A leucine sat on one of the target's helices, offering a greasy patch in a site ringed with arginines, and two aromatic rings of our starting binder leaned against it. That target was a 4Fe-4S binding protein from Zoogloea, and the binder was a helical miniprotein of 66 residues. Nothing here was measured at the bench: every structure and every change in binding came from a model.

The target sequence: MLIVDDERCVHRLTTVATCHACVDSCPTGAWSLKADGLEFEPGQCDGCGLCVPACPTGALALAQPPELPLHRGTLDLACERTTGPGIRLPCAHALSEARLLGLQRNGLRRLIVRTGDCSACPRGTAVRLPERVDAVNRVLQRAGAATISLMAADEALATEPPRRGFLAGLLARPAALLSTTPPPEPDTRRAALQGLAARGVRSGLWAVELDAQRCDGCALCARLCPEGAIDWLEGDREAGLCLHMERCVGCGICVDACAQQALKPGKAGCGAPGAVFRQANCSACGARFRHLGTTAPRHCPVCRTRTRRPDRLVVD

The starting binder: DRREAFQERYEHIKERARRYYEKKGYTPDEVEHLVNYIFGYRFGEFYKELLTMSDEELDAFFESLA

A model of the two together, with the target as the first chain:
């Protein structure tokens, strides 16, 4: 059912990551964050799919994504716990930005979501579909494209909940749990952004904000960014960070890795200023160094005063 | 939690570098340059090694830069 590519997980990309999005979205405790990274207990998974859109780096996918046929621009979804019309999903809130954008490109205009009282559901803390539709619509509106109208409908619950659990998944899906077949279609934040870029849309869906006064220019964030959303650019007299937030998937690696705490989550579609540093290379030792003036010194502070190196002086 | 451990380790390394160069008798400007060279230019390059080094290995590393 759930395909896990842990090589894409932020915890496999760097040891400083703190992401727990899959843990927070899981209503059954199938995910836990340990000292060594994330652990997944398949026997605890109910197959709701809420962790898939929550994962920023595409480490999670459904082996069998549901088909979502449109009828005259309408998609009518129902939570599996309800009675009545609609395409039944384990949870209707598991629909990602990538799926929304793909559906919109194929003519989606009205999205109907039929649920019971989600505040009384164990999944209720992970229901983020309205927020995703709002974010997608802001980008669509800026692009002059048709937006998606989200309509919520309260429905009566079935008297018996659907049979879900480890045995149903195990009996029906032992090969799927261990499948080596890649997912047939990308359902990832990267795919959402690539789809926007292919349509000429330069607005992203996620962002970080840089405080240039806190930044020390170590460039670790640029080295670690899996999407190239932060670049370290070198010039003759200046270097700095350049932010390309249309590529940002909101994974938080750069925020976690910034020892100066110069990065925080930001709003997509706002300006994303970088940081600029005056620099030079020492003519004597080649070491790069910073300076504040308009004219770069020829030597770094150490080489400027080499005859004063303390290890050549009398014993302490 | 994990971020706190990283920050504590980072500050430990930085403070140890500062004290190392101060004890060697470098001027405040030289100490600032050497520490900034490590943490402003080389930290992204060596962060994995720096985070795992013993205090003795850190001192040897600081020696090698000066």
């Amino acid at each position: 059912m759930l395909i896990v590519d842990d090589e894409r997980c932020v915890h496999r990309l760097t040891t400083v990551a703190t992401c727990h999005a899959c843990v927070d979205s899981c209503p059954t405790g199938a995910w836990s964050l340990k000292a060594d990274g994330l652990e997944f207990e398949p026997g605890q998974c109910d197959g709701c799919g809420l962790c898939v859109p929550a994962c920023p780096t595409g480490a999670l996918a459904l082996a069998q994504p549901p088909e979502l046929p449109l009828h005259r621009g309408t998609l009518d979804l129902a939570c599996e716990r309800t009675t009545g019309p609609g395409i039944r999903l384990p949870c209707a809130h598991a629909l990602s930005e990538a799926r929304l954008l793909g559906l919109q490109r194929n003519g989606l205009r009205r999205l109907i979501v039929r649920t019971g009282d989600c505040s009384a559901c164990p999944r209720g803390t992970a229901v983020r579909l309205p927020e995703r539709v709002d974010a997608v619509n802001r980008v669509l509106q800026r692009a002059g494209a048709a937006t998606i109208s989200l309509m919520a409908a309260d429905e009566a619950l079935a008297t018996e909940p659907p049979r879900r659990g480890f045995l149903a998944g195990l009996l029906a899906r032992p090969a799927a749990l261990l499948s080596t077949t890649p997912p047939p279609e990308p359902d990832t934040r990267r795919a959402a952004l690539q789809g926007l870029a292919a349509r000429g849309v330069r607005s992203g869906l996620w962002a970080v904000e840089l405080d240039a006064q806190r930044c020390d220019g170590c460039a670790l964030c640029a080295r670690l960014c899996p999407e190239g959303a932060i670049d370290w650019l070198e010039g003759d007299r200046e270097a700095g960070l350049c932010l390309h937030m249309e590529r940002c998937v909101g994974c938080g690696i750069c925020v976690d890795a910034c020892a100066q705490q110069a990065l925080k989550p930001g709003k997509a579609g706002c300006g994303a200023p970088g940081a600029v540093f005056r620099q030079a290379n020492c003519s004597a030792c080649g070491a790069r160094f910073r300076h504040l003036g308009t004219t770069a010194p020829r030597h770094c502070p150490v080489c400027r005063t080499r005859t004063r190196r303390p290890d050549r002086l009398v014993v302490d | 939690d994990r971020r706190e451990a990283f920050q504590e380790r980072y500050e430990h390394i930085k403070e140890r570098a500062r004290r190392y160069y101060e004890k060697k008798g470098y001027t405040p400007d030289e100490v600032e340059h050497l520490v900034n060279y490590i943490f402003g230019y080389r930290f992204g390059e060596f962060y994995k090694e720096l985070l795992t080094m013993s205090d003795e290995e850190l001192d040897a590393f600081f020696e090698s830069l000066a």

At the outset, the binder's first helix reached the target's His11, Val16 and the stretch from Val255 to Gln260. Its second helix met that leucine, Leu220, along with the target's Arg290 and Val302. Each step edited the best design so far, which I'll call the parent.

We began with Tyr10 to Phe. This variant, set against the parent, was a far weaker predicted binder. The tyrosine had rested on the target's Ala259 and hydrogen-bonded to Gln260; with phenylalanine, the binder could not be placed reliably. The two side chains differ only by a hydroxyl, so that polar link probably helped anchor the first helix.

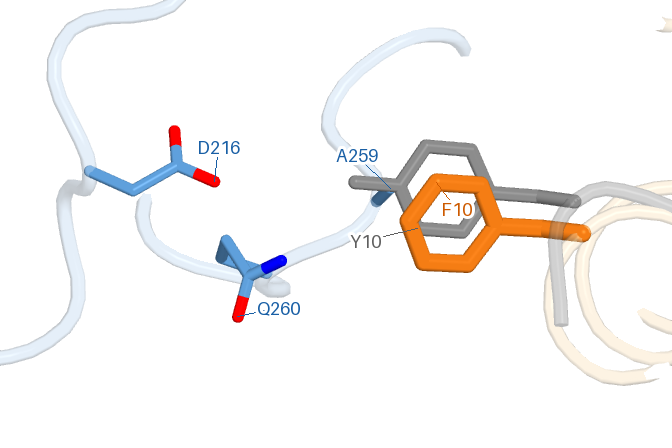
Tyr10 to Phe, with the old side chain in gray, the new one in orange, and the target's Asp216, Ala259 and Gln260 in blue. Dashes in these pictures mark polar contacts in a single prediction; only those that persist from model to model count as bonds in the text.

Next came Phe6 to Trp, Lys14 to Gln and Leu34 to Ile. Introduced together, they were a large setback for predicted binding. Phe6 had nestled among the target's Val16, Ala257 and Ala259, Lys14 had grazed Gln260, and Leu34 had lain against Val302. No dependable complex emerged. Tryptophan may have been too bulky for that niche, though the other edits could share the blame.

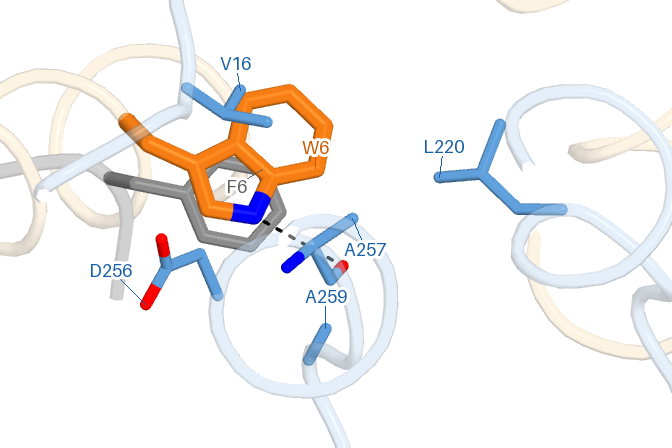
Phe6 to Trp beside the target's Val16, Leu220, Asp256, Ala257 and Ala259.

Under Tyr26 to Leu, His33 to Asn and Gly44 to Ala, the computed affinity moved upward. Leu26 settled onto the target's Thr305, where tyrosine had only brushed Arg309, and position 33 stayed peripheral. Ala44 turned glycine's faint contacts into packing against the target's Leu220 and a backbone hydrogen bond to Arg223. Alanine adds a small nonpolar surface and favors helices, either of which may have helped. The binder's Gly40 lost its backbone bonds to the target's Cys218 and Arg290, but all three edits went forward.

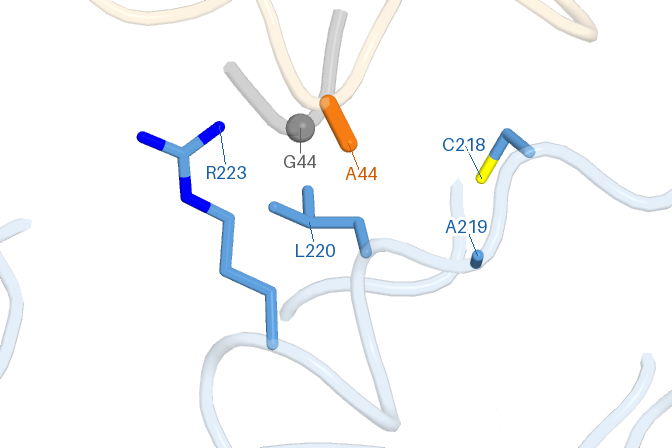
Gly44 to Ala with the target's Cys218, Ala219, Leu220 and Arg223.

The variant with Leu26 to Phe, Asn33 to Tyr and Phe39 to Leu was modelled as a much weaker binder than its parent. Position 26 loosened its hold on the target's Thr305. Tyr33 took up contact with the target's Pro301 as the binder's Leu34 let go of it, and position 39 remained marginal. The binder's Arg3 gained a salt bridge to the target's Asp256 while slipping off Val255. Perhaps the lost packing outweighed the gains.

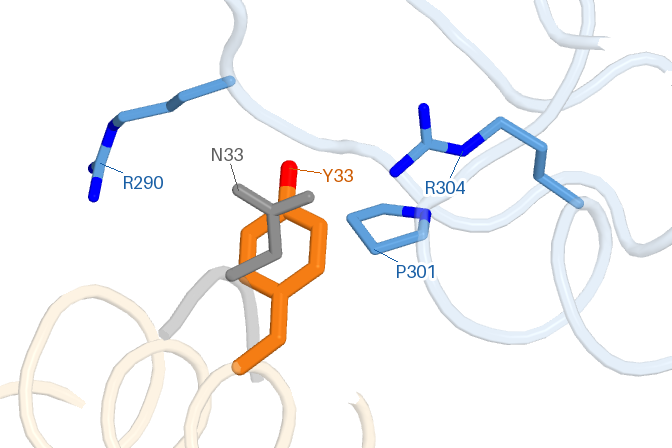
Asn33 to Tyr near the target's Arg290, Pro301 and Arg304.

The following step combined Arg2 to Ala, Leu26 to Phe and Phe43 to Val, a severe setback for predicted binding. Arg2 had hydrogen-bonded to the target's His11 and the backbones of Ala17 and Ala35, which a methyl group cannot do. Leu26 had covered the target's Thr305, and Phe43 its Cys218 and Leu220. With all three changed, the model found no convincing arrangement, and the individual costs stayed unknown.

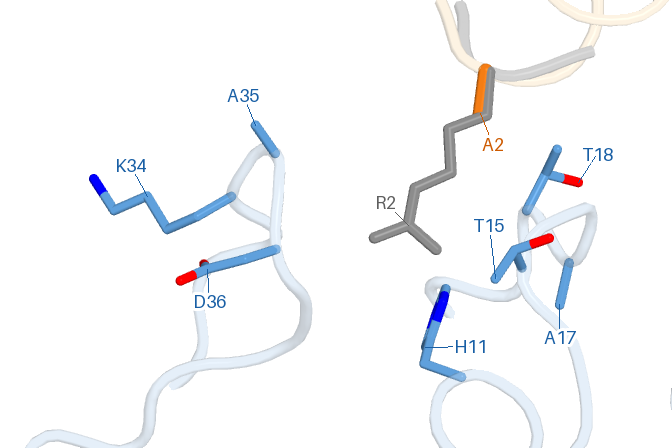
Arg2 to Ala, laid onto the parent's pose, with the target's His11, Ala17, Lys34 and Ala35.

With Gly40 to Asn alone, the predicted affinity rose. Glycine had merely skimmed the target's Asp216, Gly217, Cys218 and Arg290, whereas asparagine lay against Arg290. The binder's Tyr41 also gained a hydrogen bond to that arginine's backbone, and Tyr47 reached the target's Leu224, although Ser64 lost its bond to the target's Arg306. A modest polar side chain apparently filled space that glycine had left empty. Asn40 joined the parent.

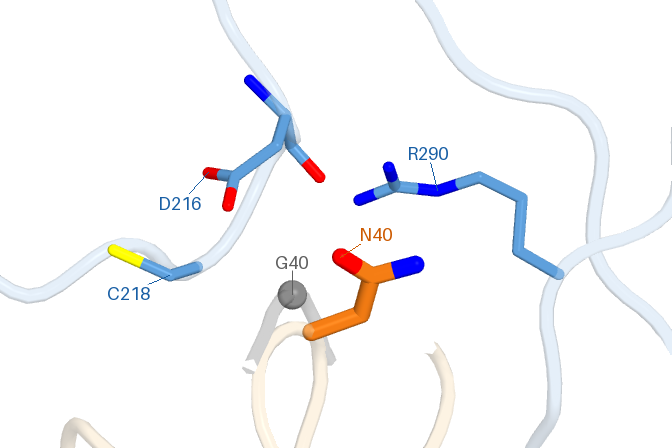
Gly40 to Asn beside the target's Asp216, Cys218 and Arg290.

At the binder's tail, the Leu65 to Ile and Ala66 to Ile variant was a stronger predicted binder than the parent. Both old residues had only grazed the target's Val302 and Arg306. Ile65 did the same, but Ile66 formed a backbone hydrogen bond to Arg306. Since that bond used the main chain, the benefit may have come from how the tail sat. Both edits were kept.

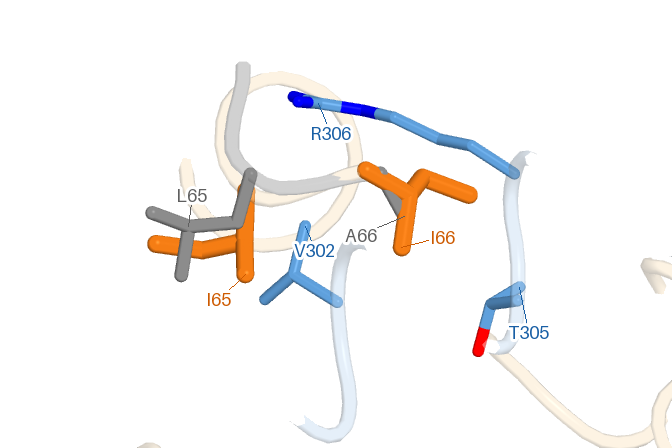
Leu65 to Ile and Ala66 to Ile with the target's Val302, Thr305 and Arg306.

Introduced into this new parent, Arg3 to Glu, Thr27 to Ala and Ile65 to Phe were a setback for modelled binding. Arg3 had been only lightly engaged; glutamate met the target's Thr18 but brought a negative charge close to Asp256. Position 27 stayed clear of the target, and Phe65 leaned on its Val302. Repulsion was a plausible cause, though hydrogen bonds also shifted at the binder's Arg2 and were lost at Asn40 and Tyr41.

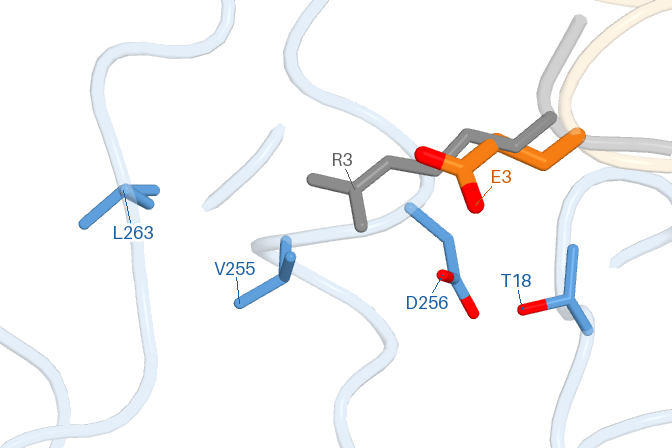
Arg3 to Glu near the target's Thr18, Val255, Asp256 and Leu263.

Under Leu34 to Phe, Glu45 to Asp and Ile66 to Ser, the expected affinity fell sharply. Phe34 kept the target's Val302 but traded Pro301 for Arg306. Asp45 gained a salt bridge to the target's Arg223, while Ser66 gave up the backbone bond to Arg306. The binder's Leu26, Glu30 and Tyr37 also lost contacts, so the larger ring at 34 may have pushed its neighbors out of place.

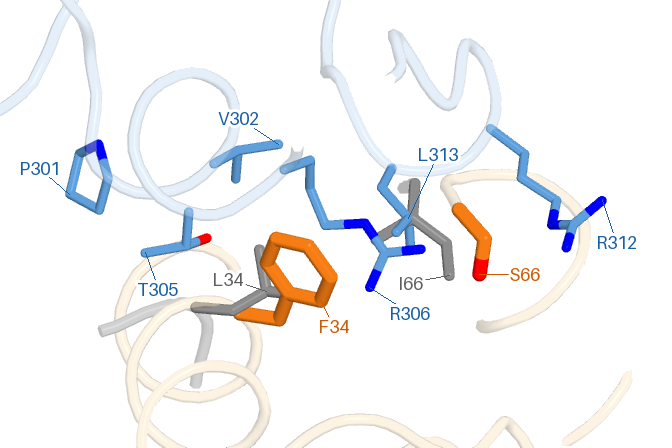
Leu34 to Phe and Ile66 to Ser with the target's Pro301, Val302, Arg306 and Leu313.

Then came Arg2 to Val, Phe43 to Tyr and Glu45 to Tyr, giving a far weaker predicted binder with no trustworthy docked structure. Glu45 had scarcely reached the target's Arg223, so it had little to lose. Valine, however, could not reproduce Arg2's hydrogen bonds, and tyrosine added a polar group to the ring that had rested on the target's Leu220. Either might have hurt.

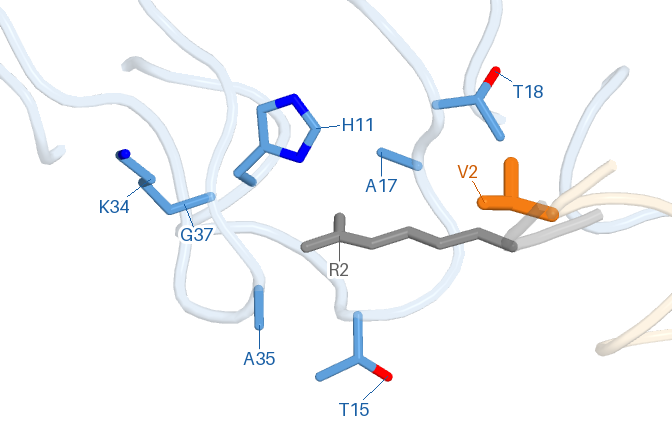
Arg2 to Val, laid onto the parent's pose, with the target's His11, Ala17, Lys34 and Ala35.

The pair Leu26 to Tyr and Ala44 to Glu was a major setback for computed binding. Tyr26 retained the target's Thr305 and exchanged Arg309 for Pro310. Glu44 kept alanine's contacts, added packing against the target's Ala219 and Arg223, and formed a salt bridge with that arginine. These contacts did not explain the loss. One possibility was the cost of stripping water from a charge beside the target's Leu220.

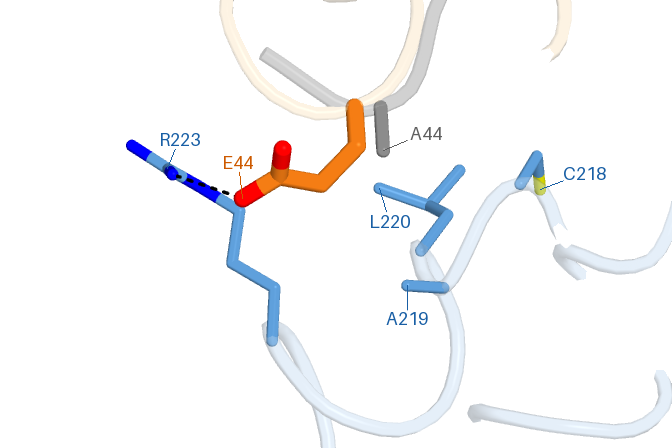
Ala44 to Glu beside the target's Cys218, Ala219, Leu220 and Arg223.

Under the single edit Tyr47 to Arg, the predicted affinity dropped steeply. Tyrosine had spread across the target's Leu220 and Leu224 and hydrogen-bonded to Thr14. With arginine, the binder's position became uncertain. A flexible, charged chain was presumably a poor substitute for a ring on those leucines, especially with the target's Arg223 nearby.

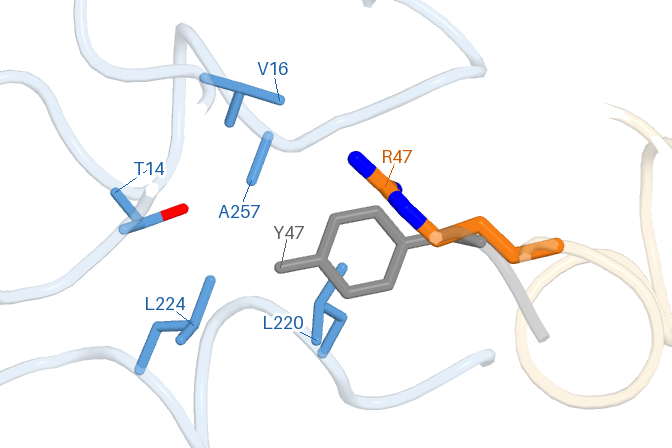
Tyr47 to Arg with the target's Thr14, Val16, Leu220, Leu224 and Ala257.

The variant carrying Arg3 to Trp, Thr27 to Tyr and Ile65 to Trp was predicted to bind much more weakly than the parent. All three positions had made little or no contact, and each ring found some on the target: Trp3 at Asp256 and Gln261, Tyr27 at Arg308, and Trp65 at Val302. Meanwhile, the binder's Asn40 left the target's Arg290 for Asp216 and Cys218, and Tyr41 lost its bond to the target's Gln279. Bulk at the edges may have unseated the center.

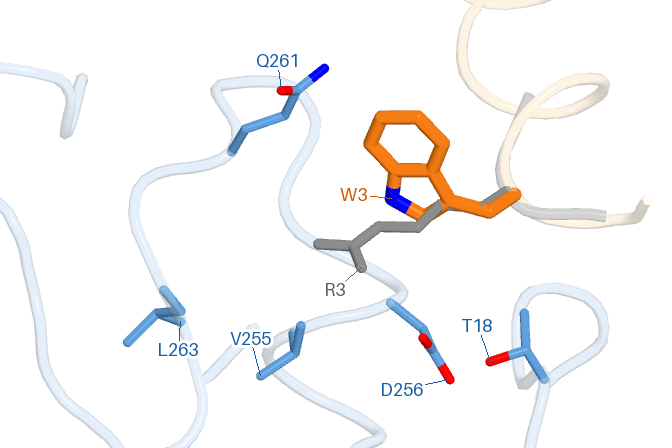
Arg3 to Trp near the target's Thr18, Val255, Asp256 and Gln261.

Taken together, Gly25 to Gln, Tyr37 to Gly and Ala44 to Trp were a heavy blow to modelled binding, and left no reliable complex to inspect. Gly25 had only brushed the target's Arg309, but Tyr37 had covered its Phe289, Pro301 and Val302, and Ala44 had sat against Leu220. Removing one ring probably left a gap, while adding another may have caused crowding.

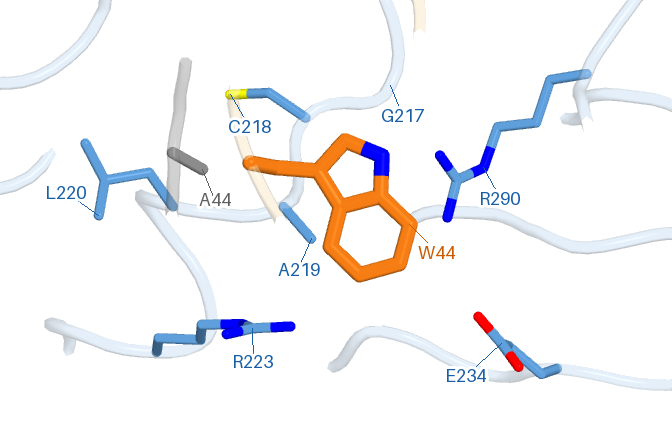
Ala44 to Trp with the target's Cys218, Leu220, Arg223 and Arg290.

Under Phe6 to Tyr, Ile65 to Gln and Ile66 to Asn, the computed affinity moved upward. Tyr6 stayed against the target's Val16 and Ala257, giving up packing at Ala259 but hydrogen-bonding to the backbone of Ala257, as a hydroxyl is well suited to do. Gln65 remained peripheral. Asn66 kept the backbone bond to the target's Arg306 and added contact with Leu313.

Elsewhere, the binder's Tyr21, Leu26 and Glu30 gained packing against the target's Leu313, Arg312 and Arg309, respectively, though some contacts went, including Glu30's salt bridge to the target's Arg308. The benefit could have come from either end of the binder, and all three edits were carried forward.

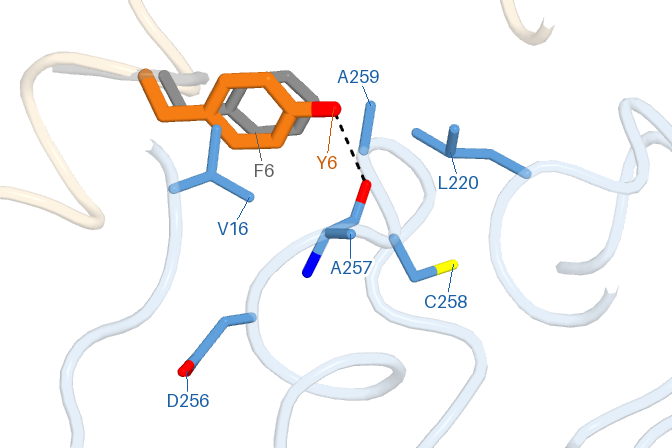
Phe6 to Tyr beside the target's Val16, Ala257, Cys258 and Ala259.

The variant with Arg3 to Ala, Asn40 to Gln and Glu45 to Asp, set against the parent, was a roughly equivalent predicted binder. Ala3 lost arginine's hydrogen bond to the target's Val255 and its contact with Asp256. Gln40 still lay against the target's Arg290, and Asp45 replaced packing at Arg223 with a salt bridge. These effects were either small or offset one another, and the parent stayed.

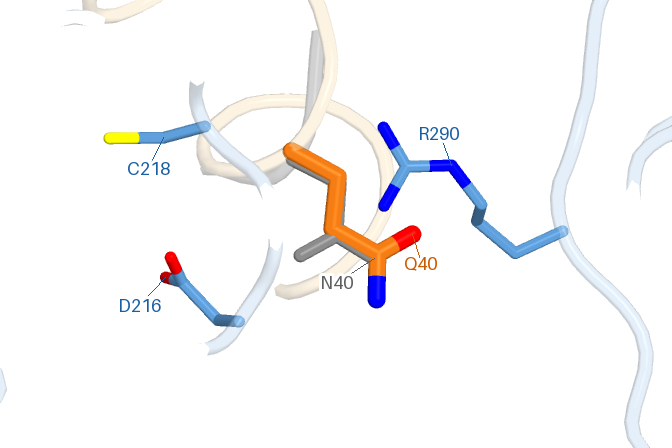
Asn40 to Gln with the target's Asp216, Cys218 and Arg290.

Introduced alone, Tyr41 to His was an essentially neutral change for predicted binding. Histidine gave up contacts with the target's Gln279 and Arg288, but kept the packing against Phe289 and Arg290 and the hydrogen bond to Arg290's backbone. The binder's Asn40 also regained a backbone bond to that arginine. The smaller ring seemed sufficient, but it offered no clear gain, so tyrosine remained.

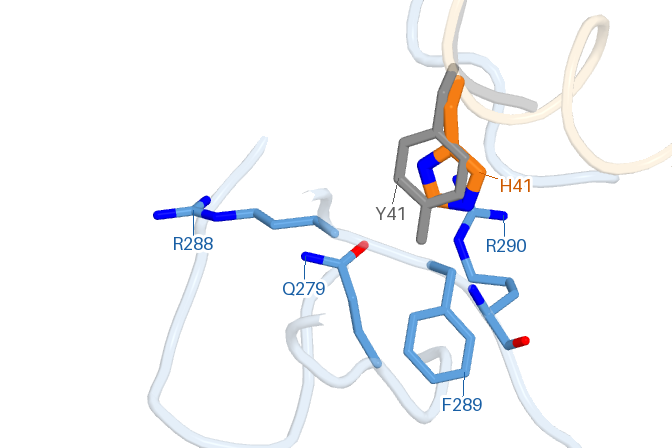
Tyr41 to His near the target's Gln279, Arg288, Phe289 and Arg290.

The best design overall therefore carried Tyr6, Leu26, Asn33, Asn40, Ala44, Gln65 and Asn66. Its interface was modelled with confidence, and its predicted binding was far better than that of the starting design.

Its sequence: DRREAYQERYEHIKERARRYYEKKGLTPDEVENLVNYIFNYRFAEFYKELLTMSDEELDAFFESQN

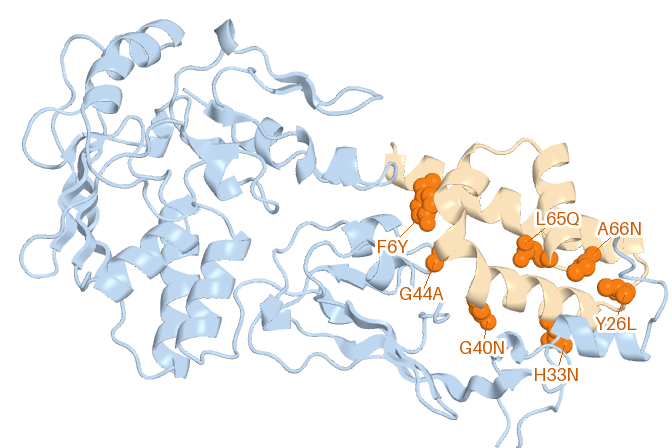
The whole final complex, with the target in pale blue, the binder in pale orange, and the side chains that differ from the start as orange spheres.

So what did this target want from a binder? On the first helix, the predictions favored side chains that could hydrogen-bond: tyrosine at 10 for the target's Gln260, tyrosine at 6 for the backbone of Ala257, and arginine at 2 for His11 and nearby backbone. Tyr10 had the cleanest evidence, since Tyr6 arrived with other edits and Arg2 was only ever changed together with Phe43.

On the second helix, they favored covering the target's Leu220 with Phe43, a small alanine at 44 and the ring of Tyr47. Against the target's Arg290, they favored an amide at 40 and accepted either tyrosine or histidine at 41. The binder's Leu26, Leu34 and Tyr37 supplied nonpolar surface for the target's Pro301, Val302 and Thr305, while the backbone at 66 held its Arg306.

The predictions argued most directly against removing the hydroxyl at 10 or putting arginine at 47. More tentatively, because those edits came in groups, they disfavored glutamate or tryptophan at 3 and 44, tryptophan at 6, and aromatic rings at 26 and 34. Several variants gained salt bridges or packing and still fell in predicted affinity, so a new contact had to be weighed against what it cost the rest of the interface.